A nanobody against the bis(5'-nucleosyl)-tetraphosphatase of Solobacterium

A tyrosine on one helix is the only aromatic residue in a site otherwise dominated by glutamates. With an isoleucine one turn away, it forms a small nonpolar patch between two acidic loops. The site belongs to the asymmetrical bis(5'-nucleosyl)-tetraphosphatase of Solobacterium, and the binder is a nanobody. All structures and binding changes described here are computed predictions, and none has been measured.

Target sequence: MKKEKSCGAIVYRKQEGVIQFLLIHQALGHWTFPKGHVEDGETEQQTAYREIIEETGVEVSFEDGFRVVNTYSPKEDTLKDVIFFLAQPIGGHEEPQPSEVSDVRWLTCVEAHAIITYPSDRALLKKAIDHIRLRGDWKEY

Starting nanobody: QVQLQESGGGLVQAGGSLRLSCAASGNTRYVRYMGWYRQAPGKEREFVAAIARSGKAIYADSVKGRFTISRDNAKNTVYLQMNSLKPEDTAVYYCASGSRKYWGQGTQVTVSS

Residues are numbered sequentially along each chain, without an antibody numbering scheme. The nanobody's three binding loops, CDR1 to CDR3, lie around the target helix that carries Y49, I53 and E54. CDR1 also reaches the target's E95 loop, while CDR3 and the framework meet its D40 loop. Each step makes one substitution in the running best, which at first is the starting design.

The first step is Y30D, in CDR1, and predicted binding to the target is greatly diminished. The tyrosine rests against the target's E95 and P98, whereas the aspartate variant cannot be placed with confidence. Exchanging a broad ring for a short carboxylate probably both gives up the packing on proline and brings a negative charge up to a glutamate.

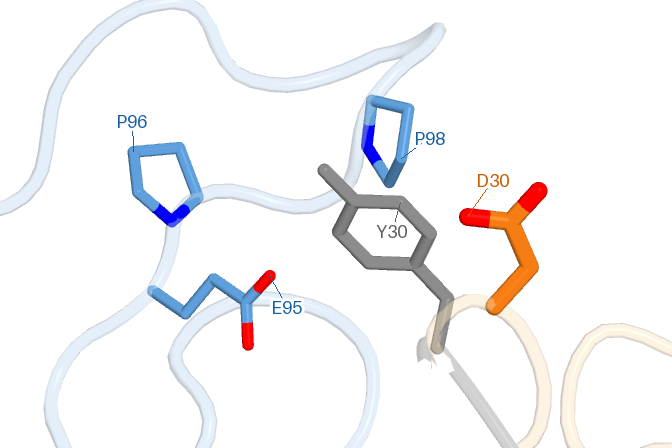
Y30D near the target's E95, P96 and P98, with the old side chain gray, the new one orange and target residues blue. Each close-up shows one of several predicted models, with close polar atoms joined by dashes; the text goes by what most predictions agree on, which may be fewer bonds.

Y59W, in CDR2, is set against the running best, and the predicted advantage goes to the variant. The tyrosine only grazes the target's Q46; with tryptophan, the binder's backbone at this position forms a hydrogen bond to that glutamine. Since the new contact comes from the main chain, the larger ring may act indirectly, by adjusting how the segment lies. Y59W is carried forward.

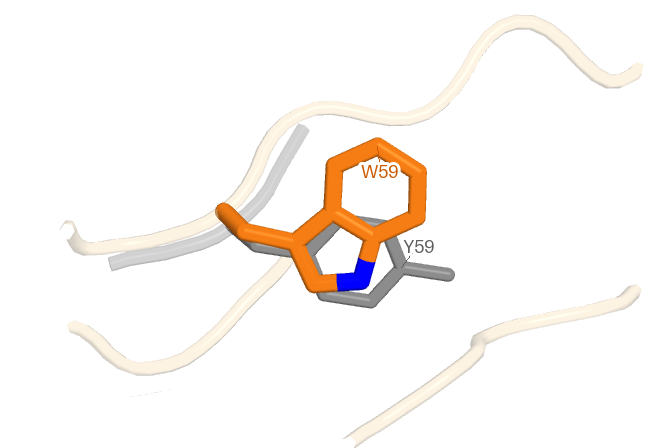
Position 59 with Y59W, where no target residue is close enough to be drawn.

With the running best as the baseline, R29W sharply lowers predicted affinity. This CDR1 arginine forms a salt bridge with the target's E95, and with tryptophan no reliable binding arrangement emerges. An indole ring is bulky and neutral, so it is likely a poor replacement for a flexible cation beside a carboxylate.

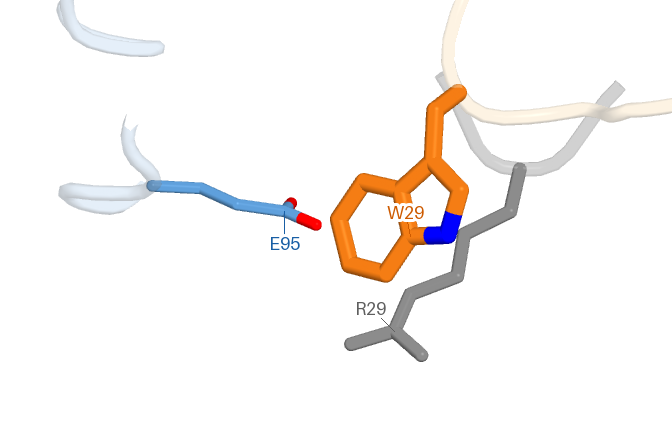
R29W beside the target's E95, with the variant laid onto the earlier design's pose.

The next mutant is K56Y, in CDR2, and its modelled binding is much weakened. The lysine lies against the target's Y49 and I90, but the tyrosine variant has no dependable pose. A second ring beside the target's tyrosine might seem attractive, yet it may be too large and rigid for the space. Without a trustworthy structure, that remains a conjecture.

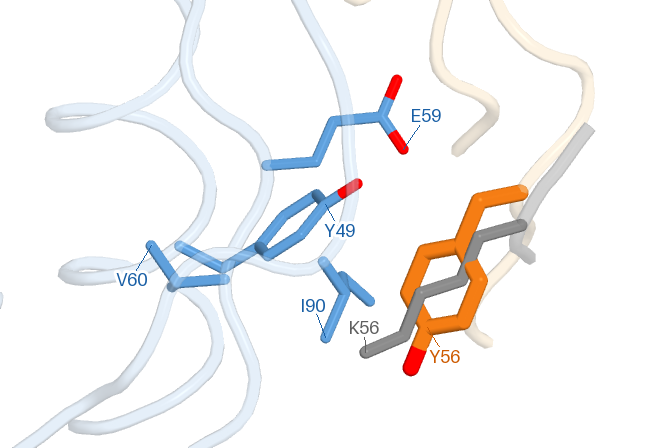
K56Y among the target's Y49, E59, V60 and I90.

Between S99G and the running best, the prediction strongly favors the running best. The binder's S99, in CDR3, makes a backbone hydrogen bond to the target's E54, and the glycine variant's position on the target is uncertain. Glycine could make the same bond, so the old contact does not explain the loss. Possibly a second glycine directly after the binder's G98 leaves this short loop too flexible.

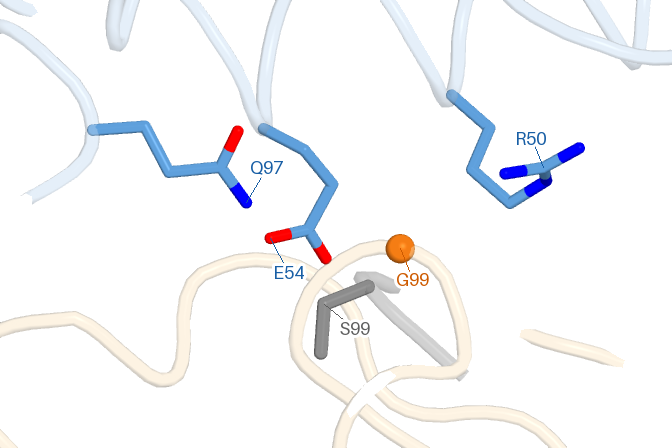
S99G with the target's R50, E54 and Q97.

R32N, in CDR1, is predicted to take affinity far below the baseline. The arginine hydrogen-bonds to the backbone of the target's I53, E54, E95 and P96, and packs against its I53, G57 and E95. It thus ties the end of the helix, where carbonyl groups tend to be exposed, to the neighboring loop. The asparagine variant yields no convincing complex, presumably because a short, neutral amide cannot span these partners.

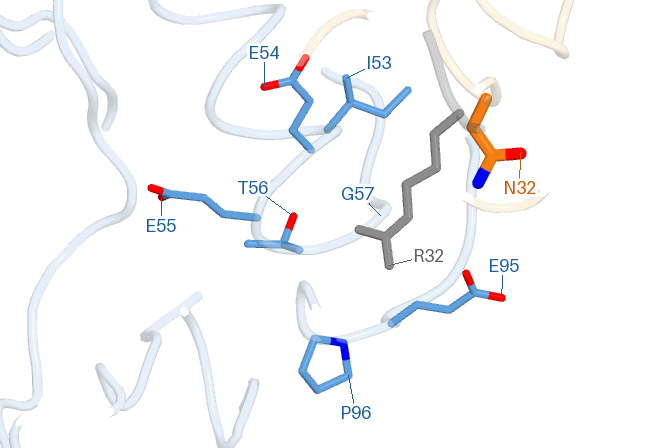
R32N with the target's I53 to G57, E95 and P96.

With I58L, in CDR2, computed binding is enhanced. Isoleucine packs against the target's Q46, whereas leucine, branching one carbon farther out, meets its Y49. The binder's A52 also gains contact with that ring, and the backbones of its R32 and Y33 gain hydrogen bonds to the target's E54. In exchange, the binder's R32 loses its packing on the target's E95 and its bond to P96, and the binder's K56 leaves the target's I90. The nanobody appears to settle more closely on the helix, and I58L joins Y59W in the running best.

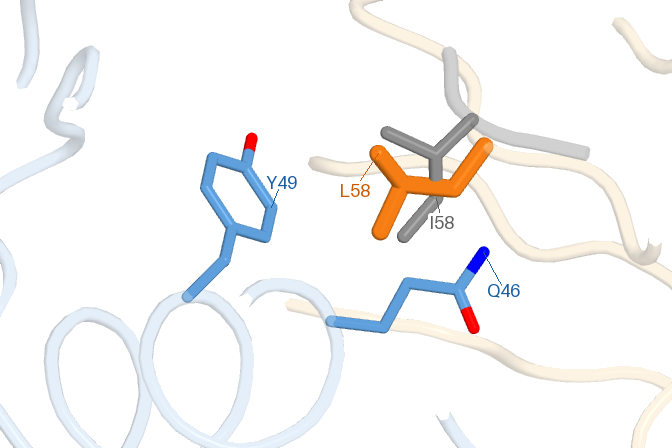
I58L next to the target's Q46 and Y49.

Y33F, in CDR1, leaves a large predicted advantage with the running best. Both rings pack against the target's Y49, R50 and I53, and both residues keep a backbone hydrogen bond to its E54. Elsewhere, the binder's R32 and S99 lose their backbone bonds to that glutamate, although its Y30, L58 and R100 gain contacts with the target's E95, Q46 and E42, respectively. Looser anchoring on the helix may contribute, but the contacts at position 33 do not account for so large a loss.

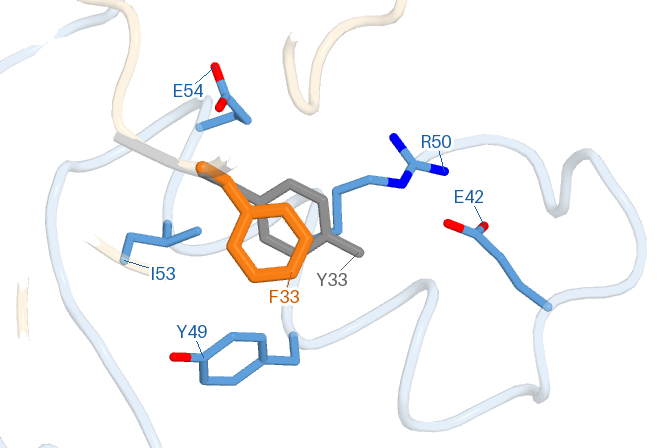
Y33F with the target's E42, Y49, R50, I53 and E54.

Measured against the same baseline in the model, Y33M raises predicted affinity. Methionine keeps the tyrosine's packing partners and its backbone bond to the target's E54. The binder's Y30 gains a backbone hydrogen bond to the target's Q97, and the binder's R32 and L58 gain packing on the target's E54 and Q46. The binder's F47, K56 and R100 each give up a packing contact. Evidently neither a hydroxyl nor a ring is required here, and a flexible nonpolar chain may simply fit the helix better. Y33M is carried forward.

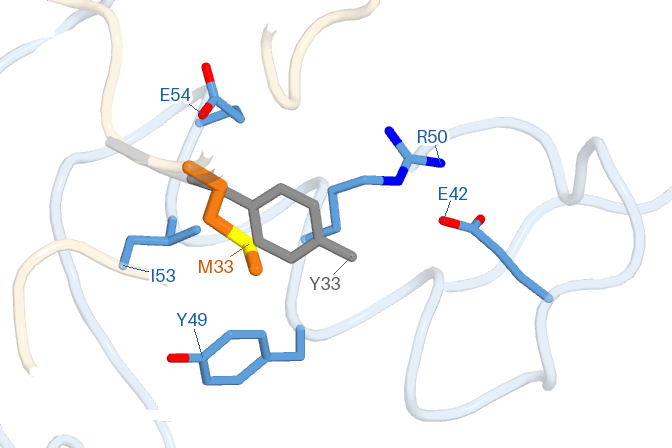
Y33M with the target's E42, Y49, R50, I53 and E54.

In the mutant M33W, expected binding is severely diminished. The nanobody adopts a different pose, in which position 33 leaves the target's Y49, R50 and I53 to pack against its E95, Q97 and P98, with hydrogen bonds to E54 and E95. The indole is probably too large for the place methionine fills, and the new contacts do not appear to compensate.

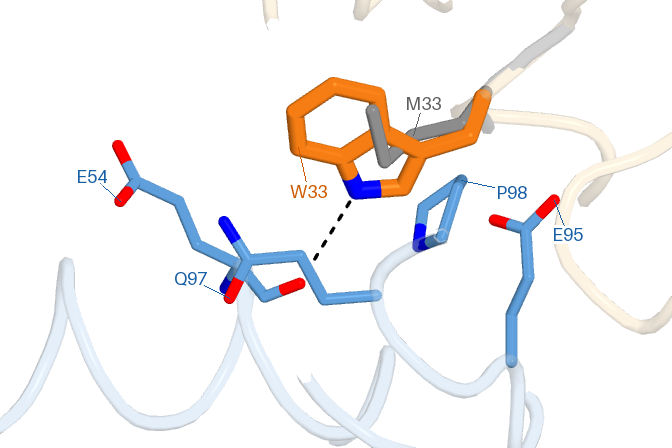
M33W with the target's E54, E95, Q97 and P98, the old binder laid onto the new pose.

R100S, in CDR3, falls far behind the running best in predicted binding. The arginine forms salt bridges with the target's E39, D40 and E42, despite lying near its positively charged R50. Serine offers only a hydrogen bond to E39. The binder's Y37 and R45 also lose their contacts with the target's D40, and the binder's E44 comes close to that like charge. A long cation seems well suited to this cluster of carboxylates, which a short hydroxyl can neither span nor neutralize.

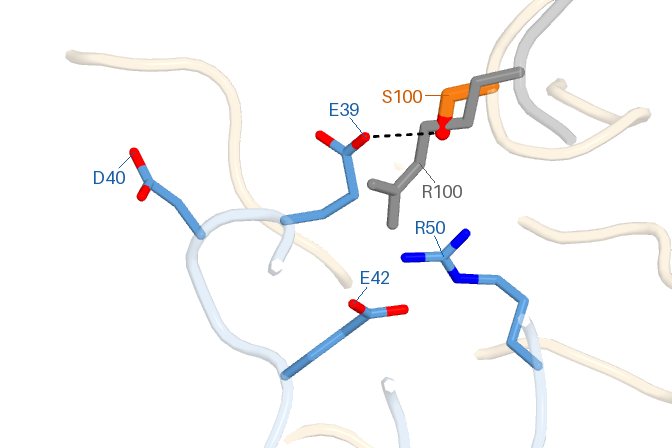
R100S facing the target's E39, D40, E42 and R50.

K101H, also in CDR3, keeps predicted affinity near the baseline. The lysine scarcely reaches the target's S99, while histidine packs against and hydrogen-bonds to the target's E100. Meanwhile the binder's Y37, R45 and F47 lose contacts with the target's D40, and other framework contacts form with its E39, D40 and G41. The gains and losses may offset one another, and the lysine stays.

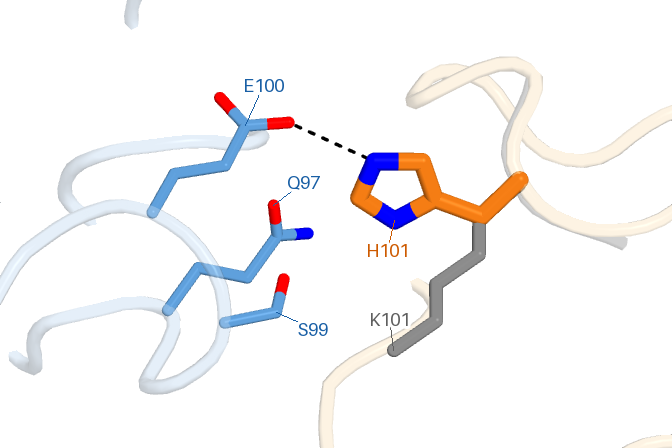
K101H near the target's Q97, S99 and E100.

With R29K, modelled binding is essentially preserved. Lysine keeps the salt bridge to the target's E95, although the binder's R32 loses its own salt bridge to that residue. Taken with R29W, this suggests that position 29 needs a flexible, positively charged side chain more than it needs arginine in particular. The running best is unchanged.

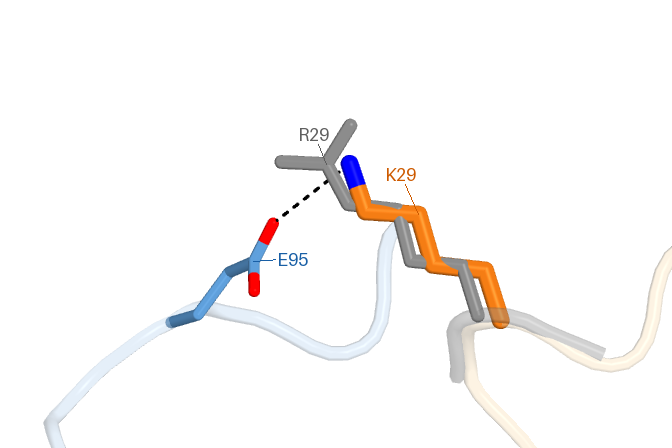
R29K beside the target's E95.

K56T against the running best is a predicted tie. Threonine retains the lysine's packing on the target's Y49 and adds a hydrogen bond to its E59, with no evident net benefit. The positive charge therefore seems dispensable, which fits the idea that tyrosine's difficulty here is its bulk. The substitution is not carried forward.

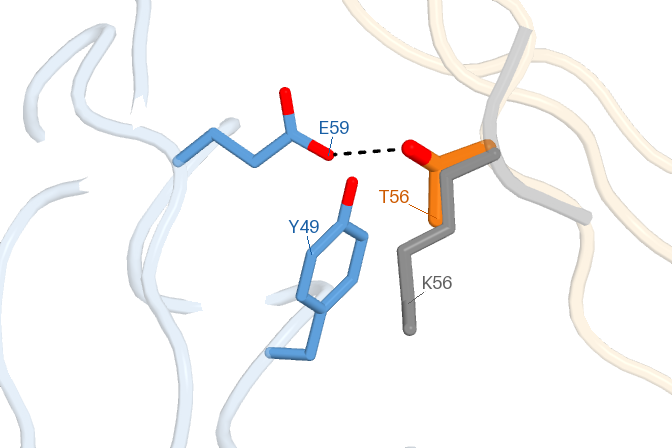
K56T with the target's Y49 and E59.

Relative to the running best, S99F lowers predicted affinity. The ring packs against the target's E51, E54, E55, Q97 and E100, but the backbone bonds from the binder's positions 99 and 32 to the target's E54 disappear, as do contacts from the binder's Y37 and R45 to the target's D40. Pressing a nonpolar ring among carboxylates probably displaces water without replacing its hydrogen bonds. Serine, small and polar but less flexible than glycine, remains.

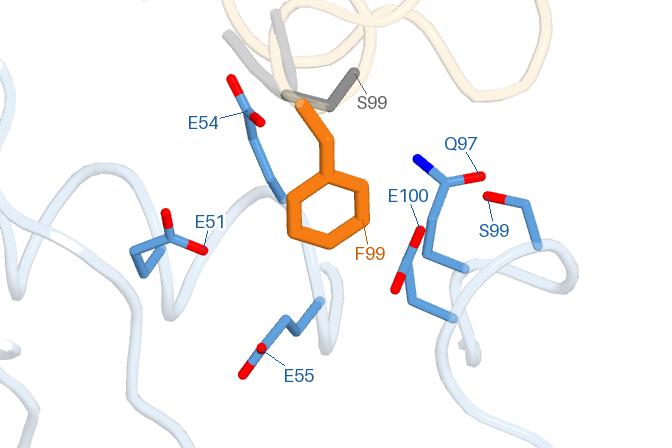
S99F among the target's E51, E54, E55, Q97, S99 and E100.

The mutant L58F shows about the same computed binding as the running best. Phenylalanine and leucine both pack against the target's Q46 and Y49. The framework again trades contacts with the target's D40 for ones with its E39 and G41, and the binder's R100 gains packing on the target's R50. There appears to be room for a ring but no reward for it, so leucine is kept.

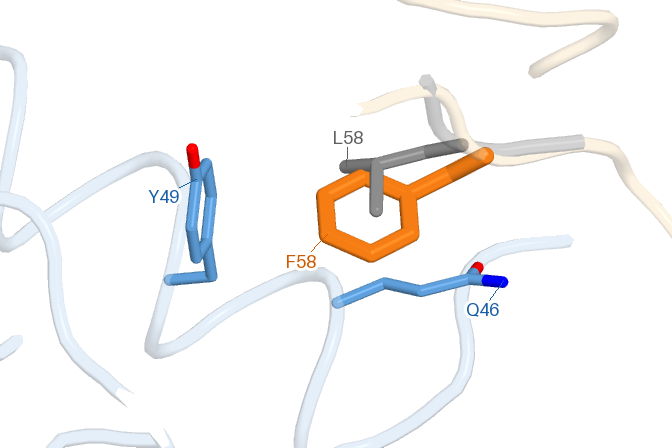
L58F next to the target's Q46 and Y49.

R32D drops predicted affinity far below that of the running best. Here the arginine hydrogen-bonds to the backbone of the target's I53, E54 and E95, packs on the helix end and forms a salt bridge with E95. No credible pose is found for the aspartate variant. It shares asparagine's short reach, and its charge would be expected to repel the glutamates and carbonyl oxygens that arginine satisfies.

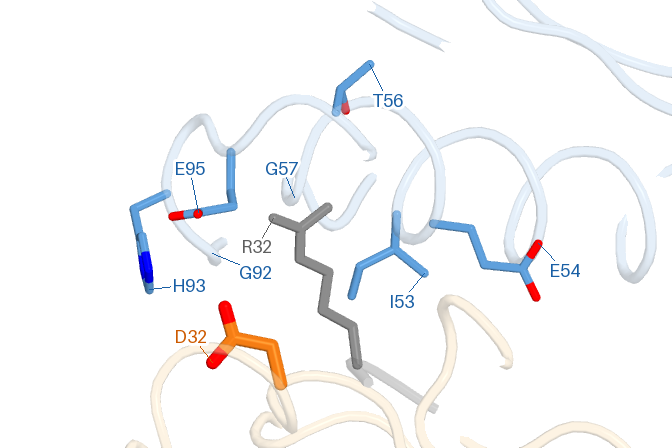
R32D with the target's I53, E54, T56, G57, G92, H93 and E95.

The best design overall is Y33M+I58L+Y59W. Its interface is modelled with confidence, and it is predicted to bind far better than the starting nanobody.

Final nanobody: QVQLQESGGGLVQAGGSLRLSCAASGNTRYVRMMGWYRQAPGKEREFVAAIARSGKALWADSVKGRFTISRDNAKNTVYLQMNSLKPEDTAVYYCASGSRKYWGQGTQVTVSS

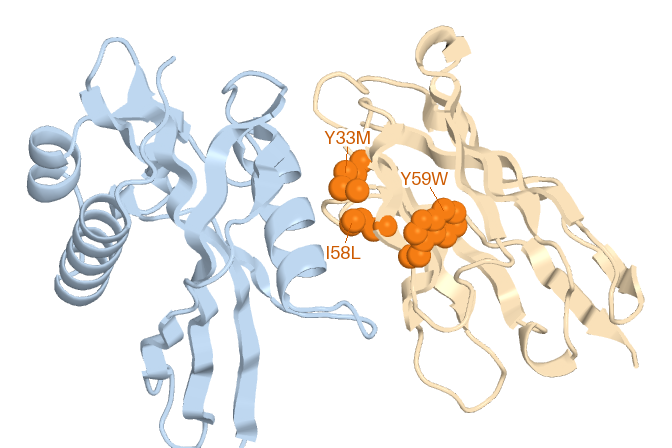
The final complex, with the target pale blue, the binder pale orange and the side chains that differ from the start as orange spheres.

Against this target, the predictions favor a well-fitted nonpolar center flanked by positive charges. The target's Y49, R50 and I53 are best covered by methionine at binder position 33, where tyrosine does less well and phenylalanine and tryptophan do poorly. Leucine or phenylalanine at 58 reaches the target's Q46 and Y49, tryptophan is preferred to tyrosine at 59, and position 56 accepts lysine or threonine but not tyrosine. The binder's backbone at 32, 33 and 99 bonds to the target's E54, with serine favored at 99.

On one flank, the modelled interface calls for arginine at binder position 32 to join the helix end to the target's E95, arginine or lysine at 29 to pair with that glutamate, and tyrosine at 30 against the target's P98. On the other, it calls for arginine at 100 to engage the target's E39, D40 and E42, while the framework contacts there can shift at little predicted cost. The changes to avoid are shortening the arginines at 32 and 100, placing carboxylates near the target's E95, loosening CDR3 with glycine, and pushing aromatic rings in among the target's glutamates.